# A nanobody against a flavodoxin family protein

The binder covers a helix face, a neighbouring strand and nearby loops on its target, a flavodoxin family protein from Actinomycetota. Nothing here was made or tested in a laboratory: structures and outcomes alike are computed.

Target sequence: MRAVVIYESLTGNTRKVADLVAAGLTEAGHPTVACPVTMIDYAALHEAELVVVGGWTDGLFFVAQRPGRLGRLKKIPAIAGKRALCYATYALDAGRVLEKLIAVVESKGAVVEGGMTIRRDRLEQGAADLVDRVLANVVSA

Starting nanobody: QVQLQESGGGLVQPGGSLRLSCAASGSVSSILVTGWYRQPPGKQREWVATILRDGGTTYADSVKGRFAISRDNAKNTVYLQMNDLKPEDTAVYYCNAKMNYWGSWGQGTQVTVSS

Folding the sequences together gives this model.
Amino acid sequence: MRAVVIYESLTGNTRKVADLVAAGLTEAGHPTVACPVTMIDYAALHEAELVVVGGWTDGLFFVAQRPGRLGRLKKIPAIAGKRALCYATYALDAGRVLEKLIAVVESKGAVVEGGMTIRRDRLEQGAADLVDRVLANVVSA
Amino acid sequence: QVQLQESGGGLVQPGGSLRLSCAASGSVSSILVTGWYRQPPGKQREWVATILRDGGTTYADSVKGRFAISRDNAKNTVYLQMNDLKPEDTAVYYCNAKMNYWGSWGQGTQVTVSS
């Protein structure tokens, strides 16, 4: 299976998860590249069967949390019929960010299978959990 | 975990209406997003409509204005009202609920639009 991780990252947390997920899936025999939403690898995206979309939590003091720089994420091209997963990184509270990110990715035509939130002090464990979920649910189907 | 049961599919003439139901059971408080997908004959599964926990809704362009997604929280049931049905709406319709980690799918309900 081929996959791509498309991410938006402000301080590097979401990028770190994307790189770890891409490395973990590739090591498991599933060629995966990670790219920022501002520099999407369109050839890899075209060939991918799975699209992982990563965002970060924006909001002030547990209030008005939203996907960070959502306008960039809305520029993801149409990915009709592709399977997708979402993750959102956060510091204190993700609020409803994951739900909103899922809705954006669905609006691009993807079949979104699920998602998770990943606290910034557990990026390695969160990335490993996401890889395990992909291997258990997407590949072994 | 969450279990989903679709109902309300059937055979209908073009221009007709159907209402699909998706009853959720189990750990329903863990559901983040509920939606409908469909798989036309010989084609890939495609997204139809979504309802968020806050009541926000979104629709695929091909169904906007004809379909309406709604929720009855007392019954843990999500509905898809389908109006002005067309032959291209013929598909197996699937309910999907997304939780943290992974989502659940129903078994599907067949909708056939034919004269």
């Amino acid at each position: 299976m081929r996959a791509v991780v498309i991410y938006e990252s402000l301080t590097g947390n979401t990028r770190k998860v994307a790189d770890l997920v891409a490395a973990g899936l590739t090591e498991a025999g599933h060629p995966t590249v990670a790219c920022p939403v501002t520099m999407i690898d369109y050839a890899a995206l075209h060939e991918a069967e799975l699209v992982v979309v990563g965002g970060w939590t924006d909001g002030l003091f547990f209030v008005a949390q939203r996907p960070g720089r959502l306008g960039r994420l809305k520029k993801i091209p149409a990915i009709a019929g592709k399977r997708a997963l979402c993750y959102a990184t956060y510091a204190l509270d993700a609020g409803r960010v994951l739900e909103k990110l899922i809705a954006v990715v669905e609006s691009k035509g993807a079949v979104v299978e699920g998602g998770m939130t990943i606290r910034r002090d557990r990026l390695e464990q969160g990335a490993a959990d996401l890889v395990d979920r992909v291997l258990a649910n997407v590949v072994s189907a | 975990q969450v279990q989903l049961q679709e109902s309300g599919g059937g055979l209908v003439q073009p221009g007709g209406s159907l209402r699909l139901s998706c009853a959720a059971s189990g750990s329903v408080s863990s559901i983040l997003v509920t939606g409908w997908y469909r798989q036309p004959p010989g084609k890939q599964r495609e997204w139809v409509a979504t309802i968020l926990r806050d009541g926000g809704t979104t629709y695929a362009d091909s169904v906007k204005g004809r379909f309406a997604i709604s929720r009855d929280n007392a019954k843990n049931t999500v509905y898809l009202q389908m109006n002005d049905l067309k032959p291209e709406d013929t598909a197996v319709y699937y309910c999907n609920a997304k939780m943290n980690y992974w989502g659940s799918w129903g078994q599907g309900t067949q909708v056939t639009v034919s004269s």

Numbering is sequential along each chain, with no antibody scheme. Every swap is in the binder, and each trial is compared with the working design, the best so far.

## Trial 1

Problem: What happens with histidine in place of Leu32, asparagine in place of Thr50 and valine in place of Lys98?

Solution: A large loss is predicted, with no reliable binding pose. Binder Thr50 (CDR2) hydrogen-bonds to target Glu106, and binder Lys98 (CDR3) forms a salt bridge with it. Valine cannot supply that charge, a plausible cause.

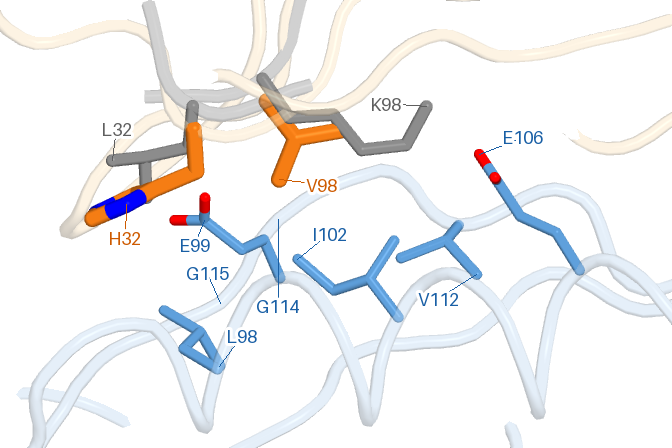
Binder Val98 and His32 near target Leu98, Glu99 and Glu106, with old side chains gray, new ones orange and target residues blue. Dashes in these pictures mark polar contacts in a single prediction; the description keeps to bonds found in a majority of the models.

## Trial 2

Problem: How does the binder fare with histidine in place of Arg53 and aspartate in place of Gly103?

Solution: The pair is predicted to be strongly deleterious, leaving the pose uncertain. Binder Arg53 (CDR2) forms a salt bridge with target Glu99, which shorter, mostly uncharged histidine probably cannot sustain. Aspartate might also disturb binder Gly103's backbone hydrogen bond to target Glu113.

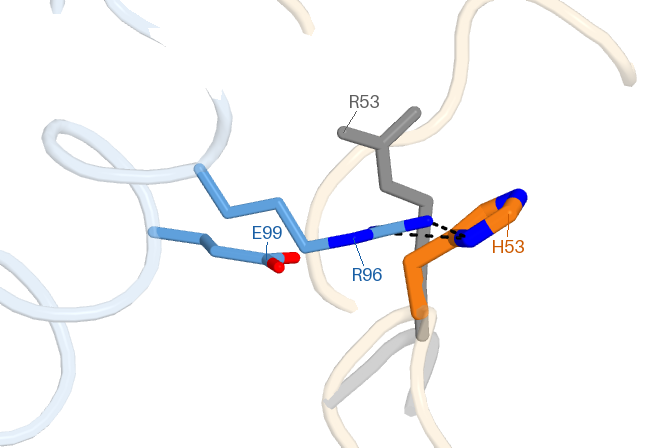
Histidine in place of binder Arg53, near target Arg96 and Glu99.

## Trial 3

Problem: What comes of tryptophan in place of Asn100 and methionine in place of Gly103, both in CDR3?

Solution: The predicted loss is large, and no dependable pose emerges. Binder Asn100 only grazes the target's strand, while binder Gly103 bonds to target Glu113's backbone. The added bulk may crowd this edge.

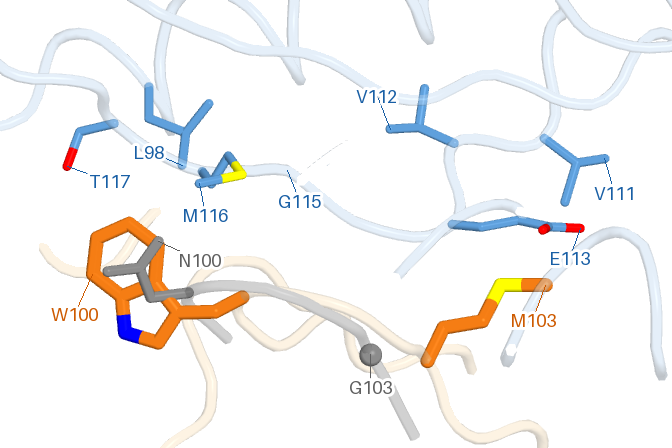
Binder Trp100 and Met103 near target Glu113, Gly115 and Thr117.

## Trial 4

Problem: What about histidine in place of Thr50 and aspartate in place of Asn100?

Solution: This is a predicted gain, and both swaps enter the working design. Binder His50 keeps the hydrogen bond to target Glu106 and adds packing against target Ala103. Binder Asp100 now brushes target Arg133, whose opposite charge may suit it. Binder Tyr37 gains a hydrogen bond to target Ala110's backbone, while binder Trp105 loses its bond to target Glu113.

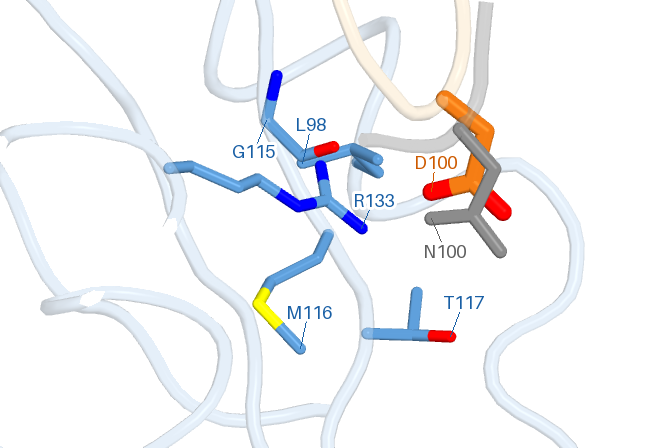
Aspartate in place of binder Asn100, near target Thr117 and Arg133.

## Trial 5

Problem: What follows from isoleucine in place of Val33 and aspartate in place of Trp102?

Solution: Together they are predicted to be deleterious. In CDR1, binder Ile33 rests on target Glu99 and Ile102, as valine did. Binder Asp102 gains a backbone hydrogen bond to target Arg133 but gives up tryptophan's packing on target Leu85, Glu113, Asn137 and Val138. Binder Gly103 loses its backbone bond too.

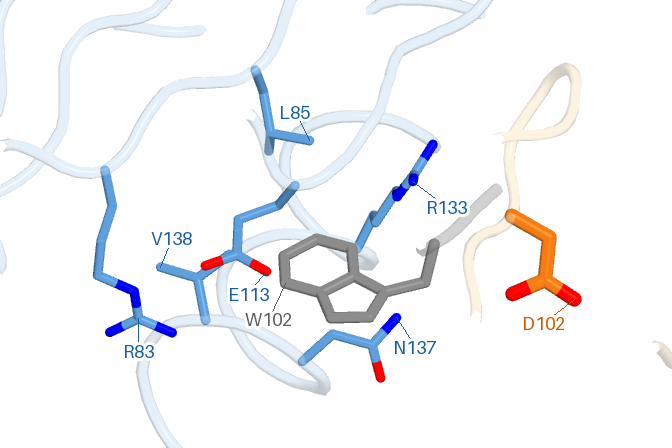
Aspartate in place of binder Trp102, near target Leu85, Glu113 and Arg133.

## Trial 6

Problem: What if methionine in place of Thr34 accompanies aspartate in place of Trp102?

Solution: The pair is predicted to be beneficial and is carried forward. Binder Met34 makes no lasting target contact, and tryptophan's packing disappears again. As in trial 5, binder Lys98 gains contact with target Gly114 and a hydrogen bond to target Val112's backbone. The contacts do not explain the opposite outcomes, but Trp102 appears dispensable.

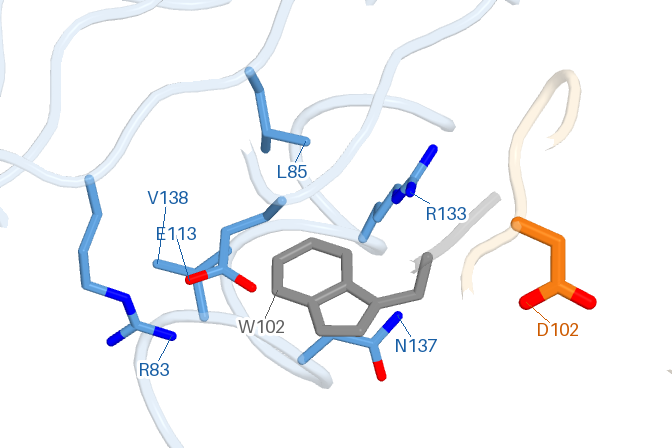
Aspartate in place of binder Trp102, beside target Arg133, Asn137 and Val138.

## Trial 7

Problem: How do isoleucine in place of Arg53 and serine in place of Asp102 perform?

Solution: They bring a large predicted loss and no trustworthy pose. Binder Asp102 hardly contacts the target, so suspicion falls on position 53. Isoleucine removes a like-charge approach to target Arg96, but also the salt bridge to target Glu99.

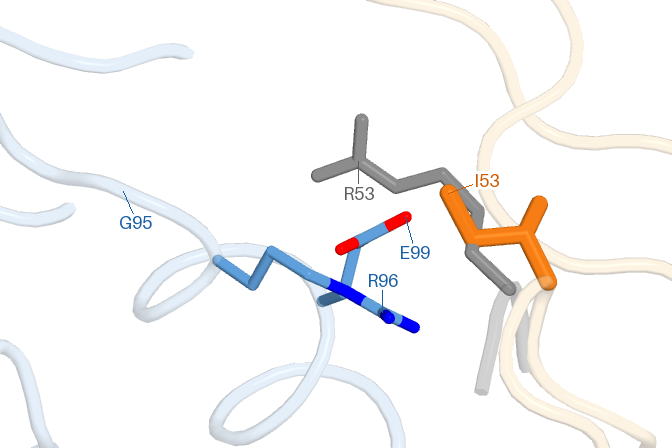
Isoleucine in place of binder Arg53, near target Arg96 and Glu99.

## Trial 8

Problem: What results from isoleucine in place of both Leu32 and Arg53, with arginine in place of Asp102?

Solution: A large loss is again predicted, with the pose unresolved. Besides removing the bridge to target Glu99, the swaps reshape binder Leu32's contact with target Leu98 and could put positive charge near target Arg133.

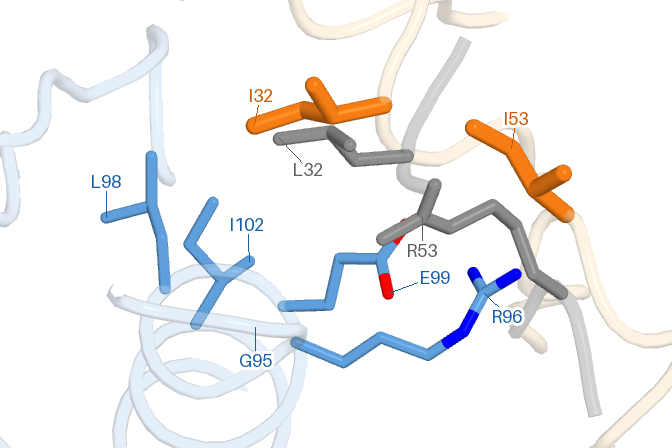
Binder Ile53 and Ile32 near target Arg96, Leu98 and Glu99.

## Trial 9

Problem: What happens with leucine in place of Val33, threonine in place of His50 and glutamine in place of Tyr101?

Solution: The set is predicted to be beneficial and joins the working design. Binder Leu33 still packs against target Glu99 and Ile102, and the restored Thr50 hydrogen-bonds to target Glu106. Binder Gln101 keeps the backbone bond to target Gly115 and the packing on Met116, shedding tyrosine's contacts with target Asp129 and Arg133. Binder Leu32 and Leu52 now lean on target Glu99, suggesting a snugger fit on the helix, though no single swap can be credited.

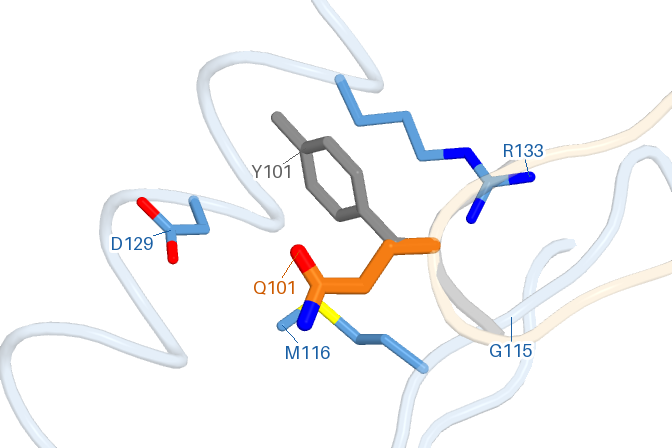
Glutamine in place of binder Tyr101, near target Gly115, Met116 and Arg133.

## Trial 10

Problem: What about isoleucine in place of both Leu33 and Arg53, plus proline in place of Asp100?

Solution: These are predicted to be strongly deleterious, with no credible pose. In the working design, binder Asp100 hydrogen-bonds to target Thr117's side chain and backbone. Proline lacks both a polar side chain and a backbone NH, and the bridge to target Glu99 goes too.

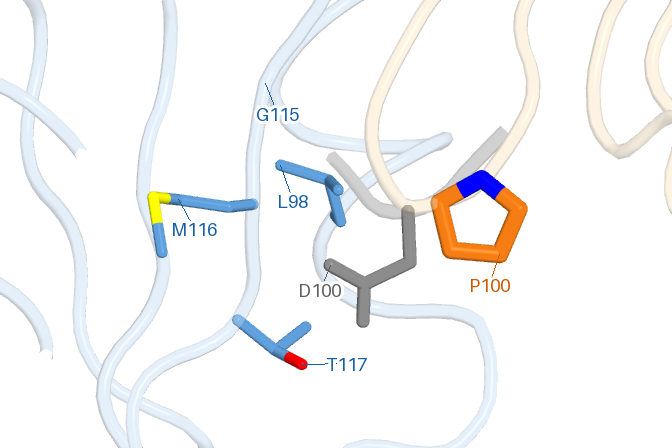
Proline in place of binder Asp100, near target Met116 and Thr117.

## Trial 11

Problem: What comes of phenylalanine in place of Leu33 and lysine in place of both Arg53 and Asp54?

Solution: The outcome is a large predicted loss without a settled pose. Keeping position 53 positive is not enough here. Arginine's shape may matter, phenylalanine may crowd target Ile102, or binder Lys54 may repel target Arg96 and Lys100.

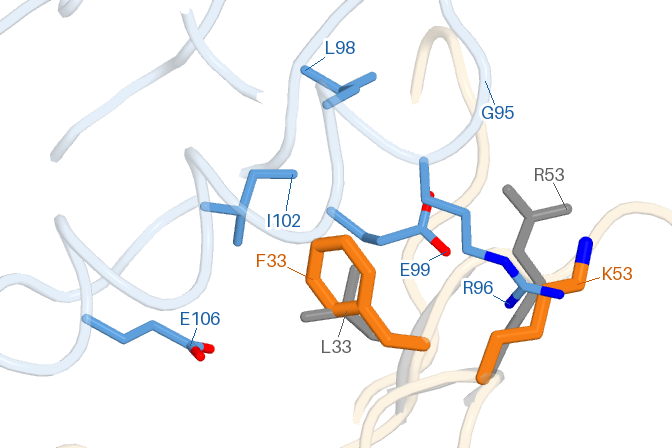
Binder Phe33 and Lys53, overlaid on the working design's pose, near target Arg96, Glu99 and Ile102.

## Trial 12

Problem: How do phenylalanine in place of Leu33, leucine in place of Arg53 and asparagine in place of Gly103 fare?

Solution: They are predicted to be strongly deleterious, and the binder's placement is uncertain. Binder Gly103 now only skims target Arg133, so the likelier causes are a bulky ring against the target's helix and the missing charge opposite target Glu99.

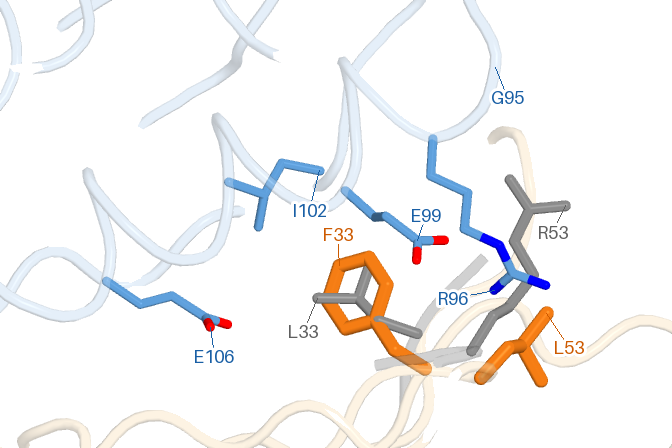
Binder Phe33 and Leu53 near target Glu99 and Ile102.

## Trial 13

Problem: What follows from asparagine in place of Leu33, lysine in place of Thr50 and glutamate in place of Arg53?

Solution: A large predicted loss follows, with no convincing pose. Binder Glu53 would face the like charge of target Glu99, and polar Asn33 is a poor match for target Ile102. Binder Lys50 could complement target Glu106 but may be too long.

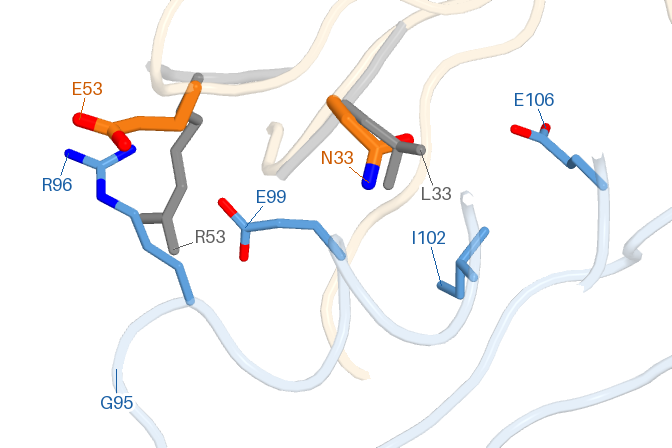
Binder Glu53 and Asn33, overlaid on the working design's pose, near target Glu99 and Ile102.

## Trial 14

Problem: What results from tryptophan in place of Leu33 and glutamine in place of Arg53?

Solution: The predicted loss is large, and the pose is doubtful. Glutamine can hydrogen-bond but cannot form a salt bridge with target Glu99. Tryptophan may overfill leucine's space against target Ile102.

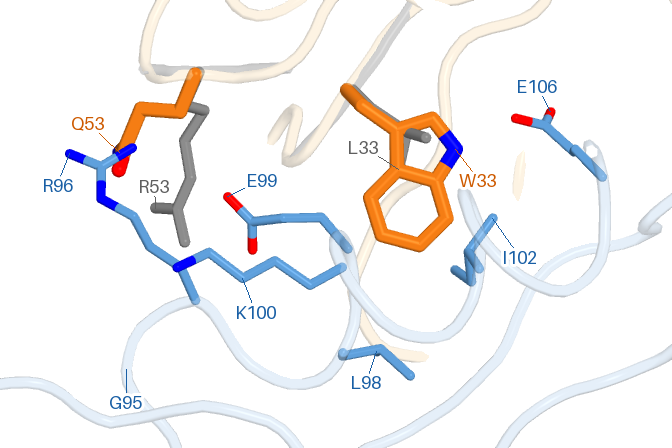
Binder Gln53 and Trp33, overlaid on the working design's pose, near target Glu99 and Ile102.

## Trial 15

Problem: What happens with lysine in place of both Leu52 and Asp102, and isoleucine in place of Lys98?

Solution: This combination is predicted to be strongly deleterious and yields no reliable pose. Binder Lys98 lies along target Ile102, Val112 and Gly114, bridges to Glu106 and bonds to Val112's backbone. Isoleucine offers only packing, and the new lysines apparently do not compensate.

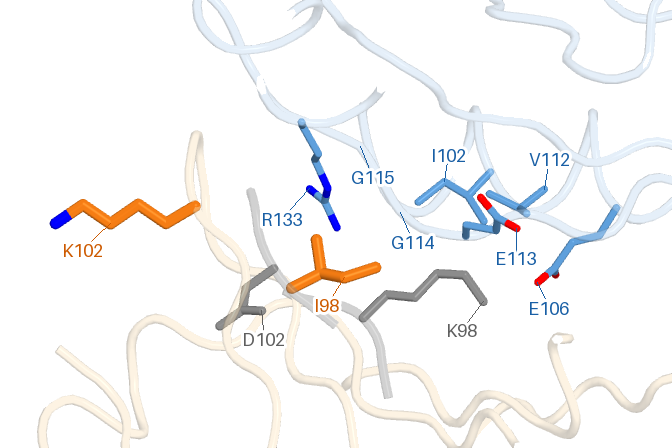
Binder Ile98 and Lys102 near target Glu106, Val112 and Arg133.

## Trial 16

Problem: What about phenylalanine in place of Leu32, tyrosine in place of Asp100 and proline in place of Gly103?

Solution: A large loss is predicted. Binder Phe32 packs on target Leu98 and Ile102, Tyr100 on target Leu98 and Met116, and Pro103 on target Glu113. However, the hydrogen bonds to target Thr117 vanish, as does binder Gln101's hold on target Gly115 and Met116. New packing and a backbone bond to target Arg133 seem a poor exchange for that strand pairing.

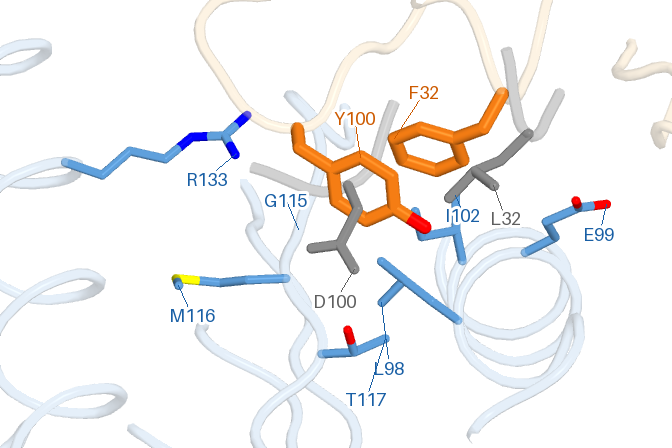
Binder Tyr100 and Phe32 near target Leu98, Met116 and Thr117.

## Trial 17

Problem: How do isoleucine in place of Leu32, tyrosine in place of Leu52 and asparagine in place of Arg53 perform?

Solution: They give a large predicted loss and no dependable pose. All three original residues contact target Glu99, so the swaps probably disturb the packing around it while removing its salt bridge.

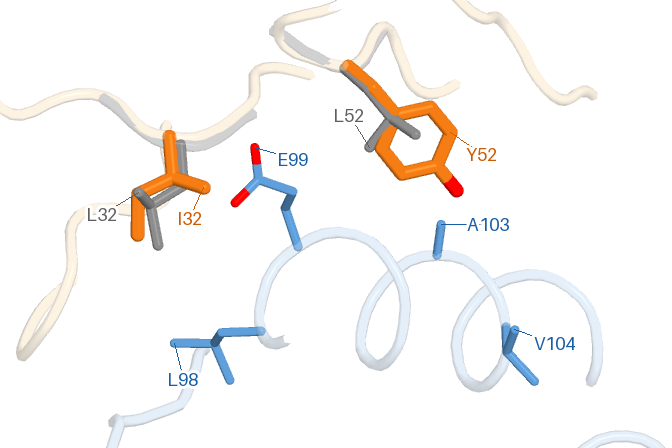
Binder Tyr52 and Ile32, overlaid on the working design's pose, near target Leu98, Glu99 and Ala103.

## Trial 18

Problem: What comes of valine in place of Leu52, tyrosine in place of Arg53 and arginine in place of Lys98?

Solution: The set is predicted to be strongly deleterious, leaving the pose undetermined. Tyrosine cannot form the salt bridge to target Glu99, and shorter valine may not reach that residue. Arginine stays positive, but its broader tip may fit poorly between target Glu106 and Val112.

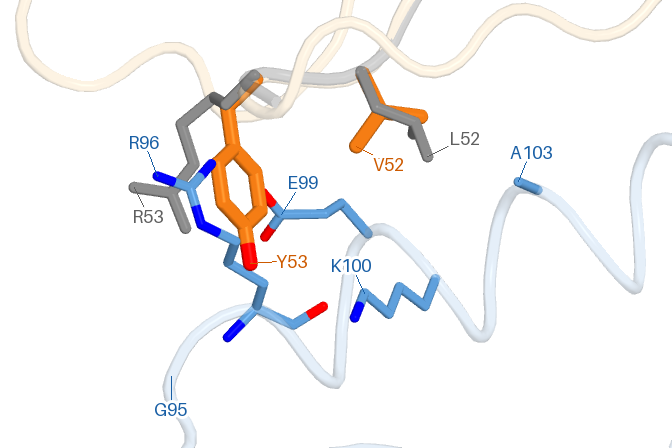
Binder Tyr53 and Val52, overlaid on the working design's pose, near target Glu99 and Ala103.

## What this target wants

The best design comes from trial 9. It carries Leu33, Met34, Asp100, Gln101 and Asp102, has a confidently modelled interface, and shows a large predicted gain over the start.

Final nanobody: QVQLQESGGGLVQPGGSLRLSCAASGSVSSILLMGWYRQPPGKQREWVATILRDGGTTYADSVKGRFAISRDNAKNTVYLQMNDLKPEDTAVYYCNAKMDQDGSWGQGTQVTVSS

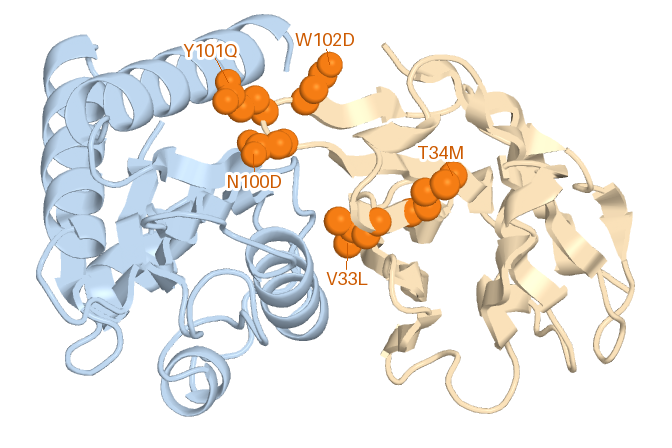
The final complex, with the target pale blue, the binder pale orange and side chains that differ from the start as orange spheres.

The predictions favor keeping binder Arg53 opposite target Glu99 and binder Lys98 opposite target Glu106. Every variant replacing either fared far worse, although other swaps always came along. Binder Tyr37, Trp47 and Thr50 add hydrogen bonds to target Glu106.

Against the target's helix, the predictions favor medium-sized aliphatic side chains, with leucine at binder positions 32, 33 and 52. Along the strand, they favor Asp100 bonding to target Thr117 and Gln101 pairing with target Gly115's backbone. Neither position 101 nor 102 appears to need an aromatic ring.

On the same grouped evidence, they argue against aromatic rings at binder positions 32, 33, 52 and 100, proline at 100, and any replacement tried for Gly103.